The target is the molybdopterin synthase sulfur carrier subunit from core chlorophytes: MVDVTVLFFARSRELSGTSEARISLQPGSTTKTLMQQLLSQYPQLEELQGNFVFSLNQEYLGVDEEQQLKSGDEVAVIPPISGG

The starting binder is a nanobody, numbered sequentially rather than by an antibody scheme: QVQLVESGGGLVQPGGSLRLSCAASGSISRIDAMGWYRQAPGEQRESVASMDFFGNTKYADSVKGRFTISRDNAKNTVALQMNSLKPEDTAVYYCHALRFGRDPDYHYWGQGTQVTVSS

Structure prediction before any mutation:
């Protein structure tokens, strides 16, 4: 299993109801696999769909960028600063 | 740690223009928003303009239509084009950067650049 820490900030923290989560994934899982799992577990995040990005270990990922995950990775859900 | 360096302040007559620039350096792998604040003598520091990583902007009502913020995310720079300047725009202008954190968020400030609008 691949164990990652997911961080939620600002609007994503409000919508998820937590500041962080530990997520276990199958070996070979990617940031796209993680995105799908997060939307399933935290469906309120759909409000931000198309308007948030991941950062992997403090580095932004591009909109189509997919990276393999390894245990100990830290993924942040970065929302826009303008919520309304 | 992030260091912010402003430039472009000065003395200008009412109706004039100035362009402020700010560059971030140091350990800057992720900056979630950049912007400008200002503080006039005897007043609290106030937000003037900001732009997040996605290009969403916010402006203070007092500067809408006169000021334009722009950002180069690849170079971690932000600029503020200030047109139609008024005496009430006189203040020290501070570059600001925000990085979301685990509570609290990280806020980084420049040293400030003086803008004076006077006849």
């Amino acid at each position: 299993m691949v164990d990652v820490t997911v961080l939620f900030f600002a609007r994503s923290r409000e919508l998820s109801g937590t500041s962080e989560a530990r997520i276990s994934l199958q070996p070979g899982s990617t940031t796209k696999t993680l995105m799908q799992q997060l939307l399933s577990q935290y469906p309120q995040l759909e409000e931000l769909q198309g308007n948030f990005v991941f950062s992997l270990n403090q580095e932004y990922l591009g909109v189509d960028e997919e990276q393999q995950l390894k245990s100990g990775d830290e993924v942040a859900v970065i929302p826009p600063i303008s919520g309304g | 740690q992030v260091q912010l360096v402003e430039s472009g302040g000065g003395l200008v007559q009412p109706g004039g223009s100035l362009r402020l620039s700010c560059a971030a350096s140091g350990s800057i792998s992720r900056i979630d928003a950049m912007g400008w604040y200002r503080q006039a003598p005897g007043e609290q520091r106030e937000s003037v303009a900001s732009m997040d990583f996605f290009g969403n902007t916010k402006y203070a009502d007092s500067v809408k239509g006169r000021f334009t913020i722009s950002r180069d995310n690849a170079k971690n720079t932000v600029a503020l084009q200030m047109n139609s300047l008024k005496p009430e725009d006189t203040a020290v202008y501070y570059c600001h950067a925000l990085r979301f954190g685990r509570d609290p968020d990280y806020h980084y400030w420049g040293q400030g650049t003086q803008v004076t609008v006077s006849s």

The target site combines strand residues, including Phe9, Val53 and Ile78, with loops around Gln58–Tyr60 and Pro79–Ser82. CDR1 meets the first loop, CDR2 lies against the second, and CDR3 covers target Phe9 and reaches Glu20. All structures and outcomes here are computed predictions, not assay measurements.

The first design carries F100V, changing a CDR3 ring that rests on target Phe9, Ala10, Ile78 and Pro79. The change renders the binder less sticky in the prediction. No reliable pose emerges; valine may be too short to reach across this hydrophobic patch.

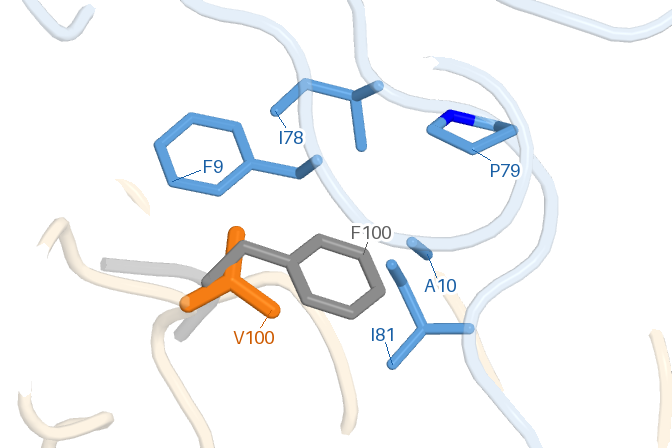
F100V beside target Phe9 and Ile78, with the old side chain gray, the new one orange and target residues blue. In every panel, a dashed line is a polar contact in that particular model; the description keeps to bonds found in a majority of the models.

Next, R30K is paired with F54Y. Binder Arg30 hydrogen-bonds to target Gln58 and lies against Tyr60 and Ile78, while binder Phe54 nestles among target Asn51–Val53, Pro79 and Pro80. Compared with the start, the design shows a loss of predicted affinity. Its placement is uncertain, and either the lost guanidinium or the added hydroxyl could be responsible.

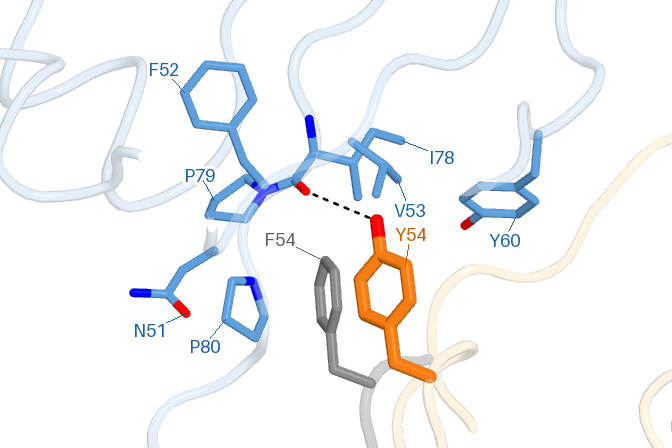
F54Y among target Phe52, Val53, Pro79 and Pro80.

D32A and G101R change binder Asp32, which hydrogen-bonds to target Tyr60 through backbone and side chain, and binder Gly101, which grazes target Phe9 and Arg13. The result is modelled as a looser binder, without a dependable pose. Alanine cannot make the side-chain bond, and arginine may crowd CDR3.

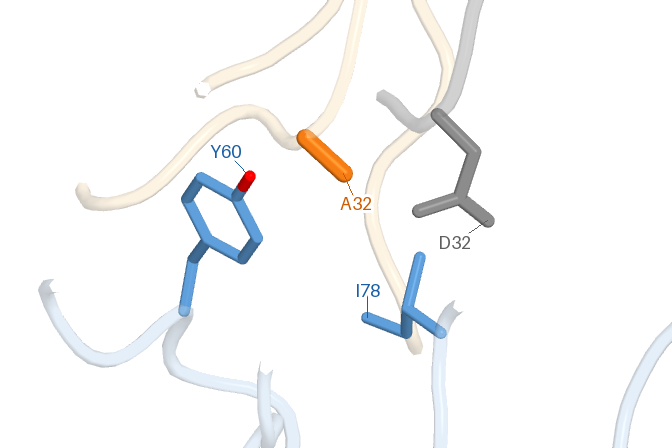
D32A with target Tyr60 and Ile78.

D32N alters the same partner of target Tyr60, alongside N56L, at a CDR2 residue that only brushes target Pro80. Relative to the start, the pair makes a poorer predicted binder. The new contacts are unresolved; aspartate's charge may matter, but the leucine could also contribute.

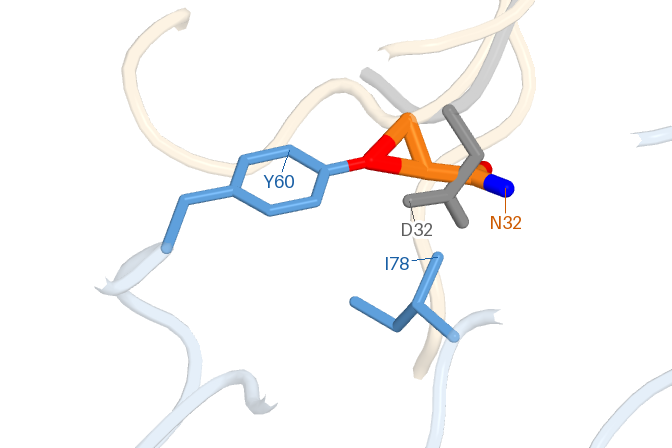
D32N with target Tyr60 and Ile78.

R30S alone shortens the side chain spanning target Gln58, Tyr60 and Ile78. The binder is computed to be less sticky and finds no clear pose. Serine probably lacks the reach to hydrogen-bond and pack as arginine does.

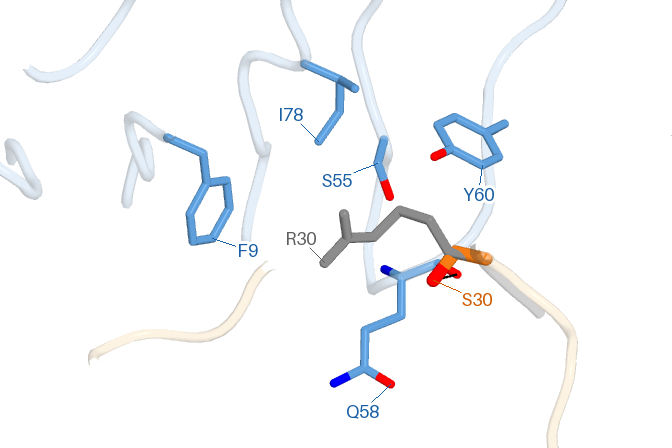
R30S near target Gln58, Tyr60 and Ile78.

I28T changes a CDR1 residue with no lasting target contact. The design shows a gain in predicted affinity and becomes the current lead, so I28T carries forward. Threonine has no steady partner either, and the contacts do not explain the gain.

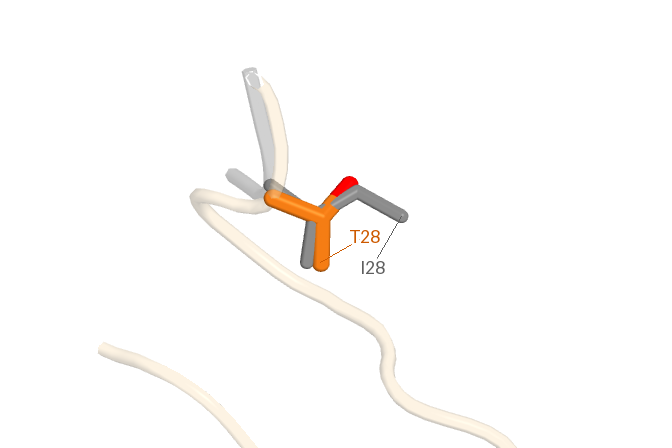
I28T, with no target residue close enough to draw.

G101L puts a branched side chain on the glycine that skims target Phe9 and Arg13. The result is predicted to bind far more loosely than the current lead. No trustworthy pose remains, perhaps because the loop needs glycine's small size or backbone freedom.

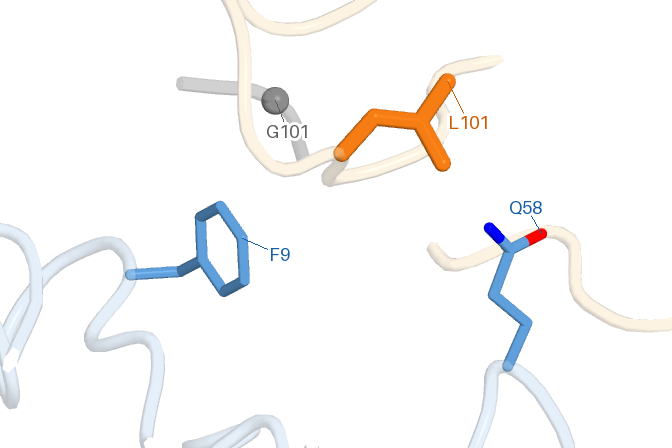
G101L near target Phe9 and Gln58.

D52Y and F54I both lie in CDR2. Binder Asp52 touches target Ile81 and hydrogen-bonds to its backbone, while binder Phe54 sits between target Val53 and Pro79. Together they make a much poorer binder in the prediction, with no settled placement. Tyrosine may be too bulky for that backbone bond, and isoleucine lacks the ring's broad face.

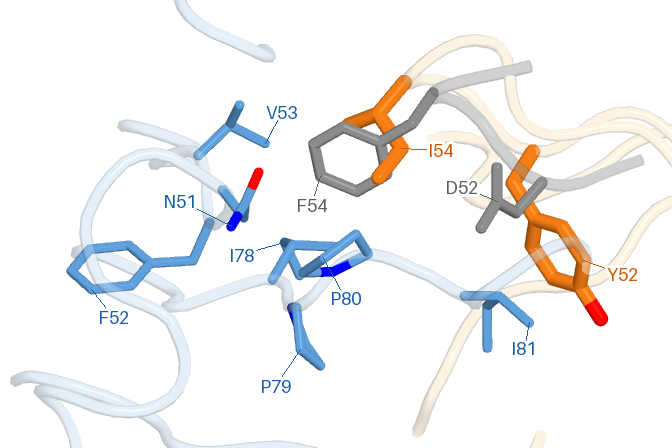
D52Y and F54I with target Val53, Pro79, Pro80 and Ile81.

F100S replaces the ring that, in the current lead, covers target Phe9, Ala10, Ile78 and Ile81. The change leaves the modelled binder less sticky. Serine keeps only the contact with target Phe9, suggesting that a small polar group leaves most of the patch uncovered.

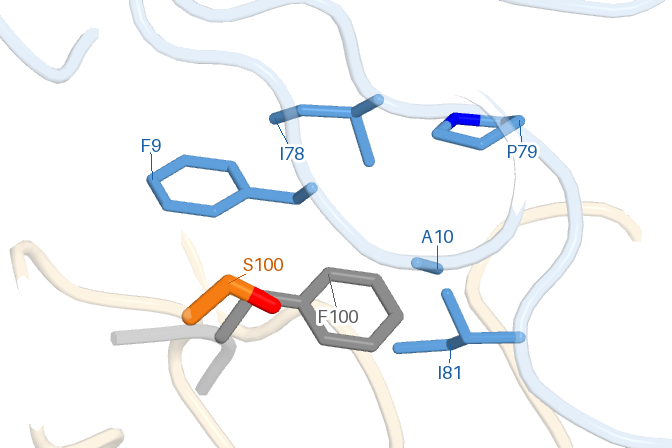
F100S with target Phe9, Ala10, Ile78 and Ile81.

L98R changes a CDR3 leucine in glancing contact with target Ile81. Against the current lead, predicted affinity shows a large loss. The pose is uncertain; a long, charged side chain may be hard to accommodate near this nonpolar surface.

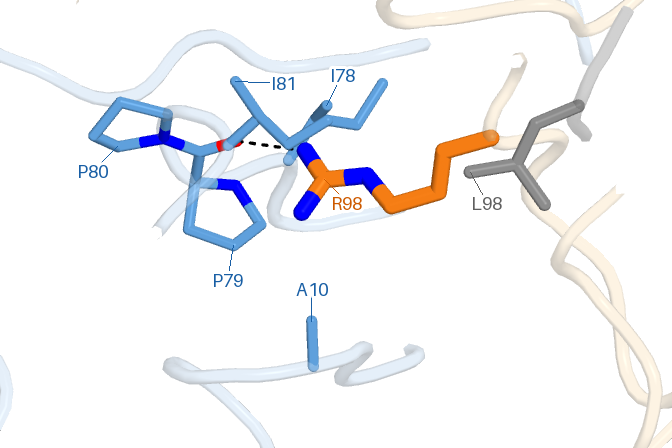
L98R near target Ile78, Pro80 and Ile81.

R30N and D32M change the binder side chains that hydrogen-bond to target Gln58 and Tyr60, respectively. The resulting binder is expected to be far looser and cannot be placed reliably. Asparagine may fall short of its partner, and methionine is a poor substitute for a carboxylate acceptor.

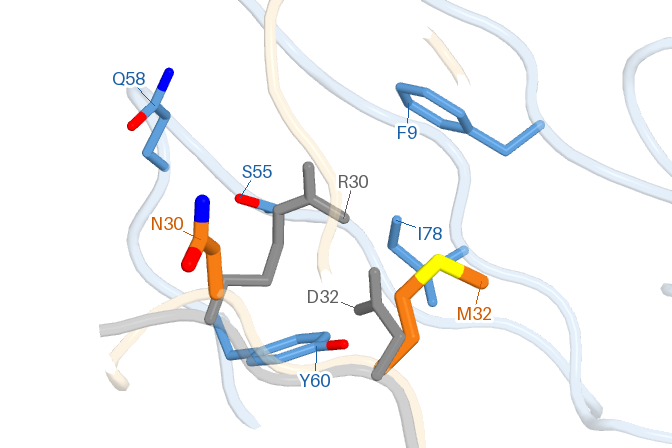
R30N and D32M with target Gln58, Tyr60 and Ile78.

D52N and F54L alter the aspartate bonded to the backbone of target Ile81 and the ring beside target Pro79 and Pro80. Relative to the current lead, they make a far poorer predicted binder. No convincing pose results. Although both changes are fairly conservative, the charge, the aromatic ring or both appear to matter.

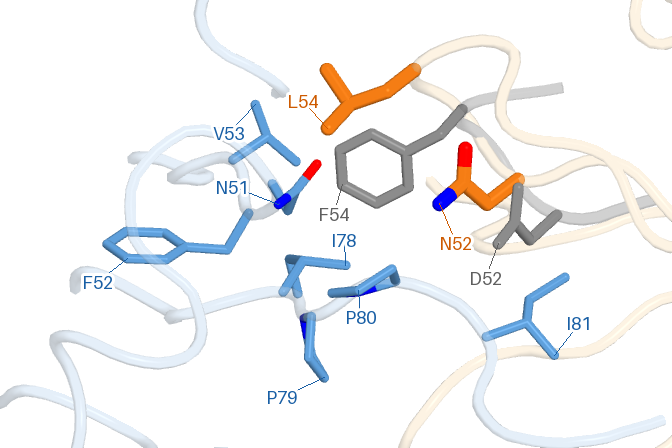
D52N and F54L with target Val53, Pro79, Pro80 and Ile81.

F100M exchanges the ring on target Phe9, Ala10, Ile78 and Ile81 for a flexible thioether chain. This renders the binder stickier in the prediction, and F100M joins I28T in the current lead. Methionine retains target Phe9, Ile78 and Ile81 but not Ala10. It plausibly offers the hydrophobic reach that valine and serine lack, while adapting to the surface better than a rigid ring.

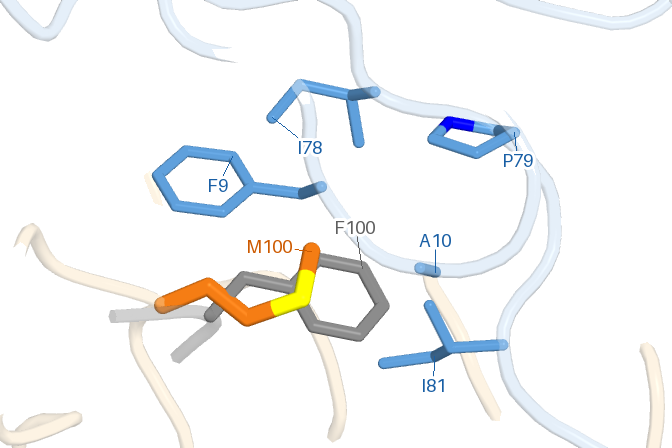
F100M with target Phe9, Ile78 and Ile81.

G101L is now made beside binder Met100, where the glycine lightly touches target Phe9. The design shows a large loss of computed affinity. Leucine merely grazes target Phe9 and Gln58, and binder Arg30 loses its hydrogen bond to target Gln58. Bulk here seems to disturb CDR1's contact while adding little packing.

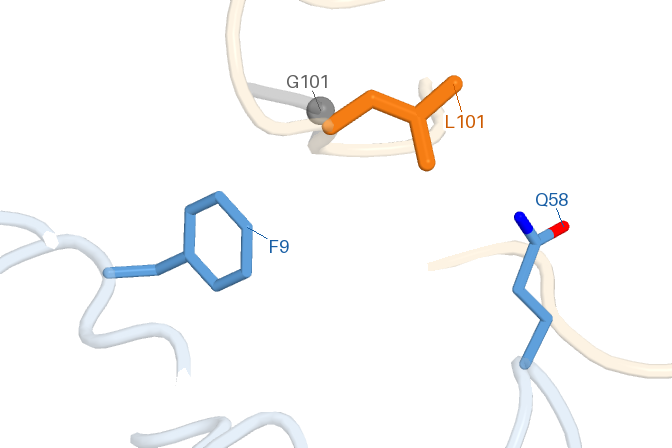
G101L with target Phe9 and Gln58.

D32I alone replaces the aspartate hydrogen-bonded to target Tyr60. The binder is modelled as far looser than the current lead, and its pose is unresolved. Isoleucine's side chain cannot accept a hydrogen bond, which supports a role for the carboxylate.

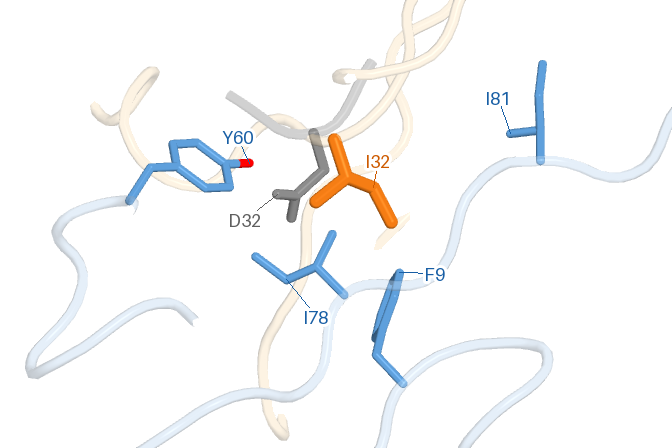
D32I near target Tyr60 and Ile78.

F53M and R102K come together. Binder Phe53 leans on target Val53 and Tyr60, while binder Arg102 touches target Leu7 and forms salt bridges with Glu20 and Glu74. The pair makes a better predicted binder, and both changes enter the current lead. Methionine keeps the ring's partners, and lysine keeps target Leu7 and Glu20. The bridge to target Glu74 disappears, as does binder Arg30's packing against target Ile78. These contacts do not account for the gain, and neither change can be credited alone.

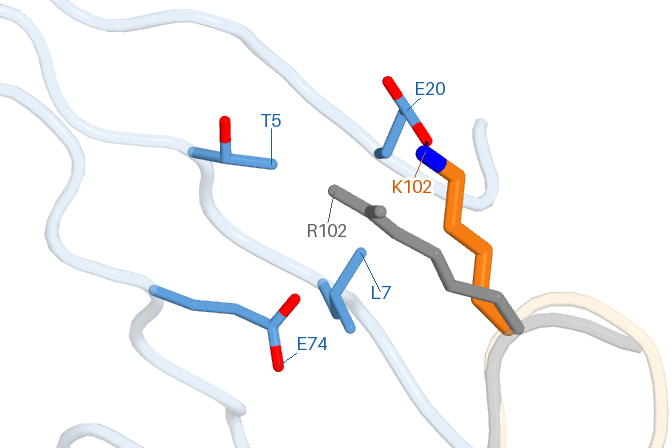
R102K with target Leu7, Glu20 and Glu74.

R30E and I31V change the arginine that hydrogen-bonds to target Gln58 and rests on Tyr60, and the isoleucine whose backbone bonds to that tyrosine. They leave the binder much less sticky in the prediction, with no dependable pose. Charge reversal is the likelier cause, since valine can offer the same backbone bond, but the two are not tested separately.

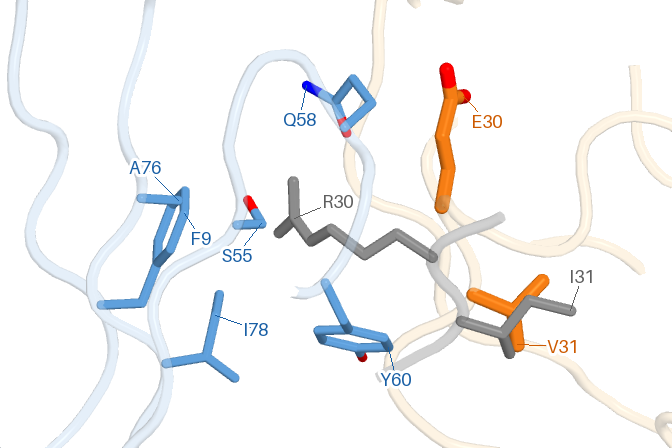
R30E and I31V laid onto the earlier design's pose, near target Gln58, Tyr60 and Ile78.

The best design overall carries I28T, F53M, F100M and R102K: QVQLVESGGGLVQPGGSLRLSCAASGSTSRIDAMGWYRQAPGEQRESVASMDMFGNTKYADSVKGRFTISRDNAKNTVALQMNSLKPEDTAVYYCHALRMGKDPDYHYWGQGTQVTVSS

It is predicted to bind far better than the start, with moderate confidence in its modelled interface.

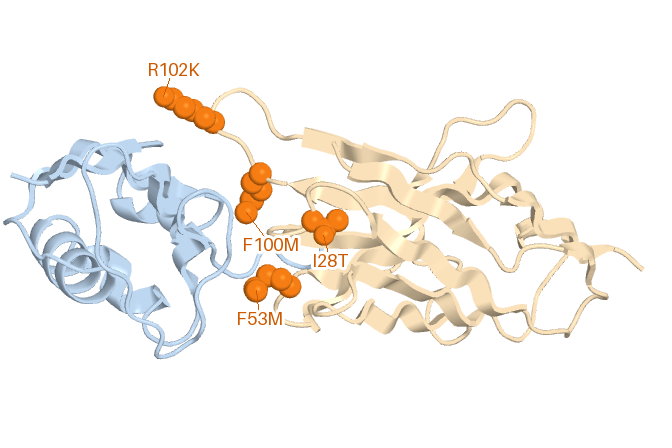
The final complex, with the target pale blue, the binder pale orange and side chains that differ from the start as orange spheres.

Against this target, the predictions favor a polar CDR1 edge. Binder Ser29 and Arg30 hydrogen-bond to target Gln58, while binder Asp32 and the Ile31 backbone engage target Tyr60. Every design replacing Arg30 or Asp32 fares worse. In CDR2, the favored arrangement keeps binder Asp52 on the backbone of target Ile81 and binder Phe54 against target Val53, Pro79 and Pro80, although those two binder positions are only changed in paired designs.

The predictions also favor a long, flexible hydrophobic side chain at binder position 100, over target Phe9, Ile78 and Ile81. Binder Met53 and Lys102 are favored as a pair, preserving nonpolar packing and a positive charge near target Glu20, and binder Thr28 helps for no evident reason. The things to avoid in the binder are short side chains at 100, bulk in place of Gly101, arginine at 98, and loss of the hydrogen-bonding groups at 30 and 32.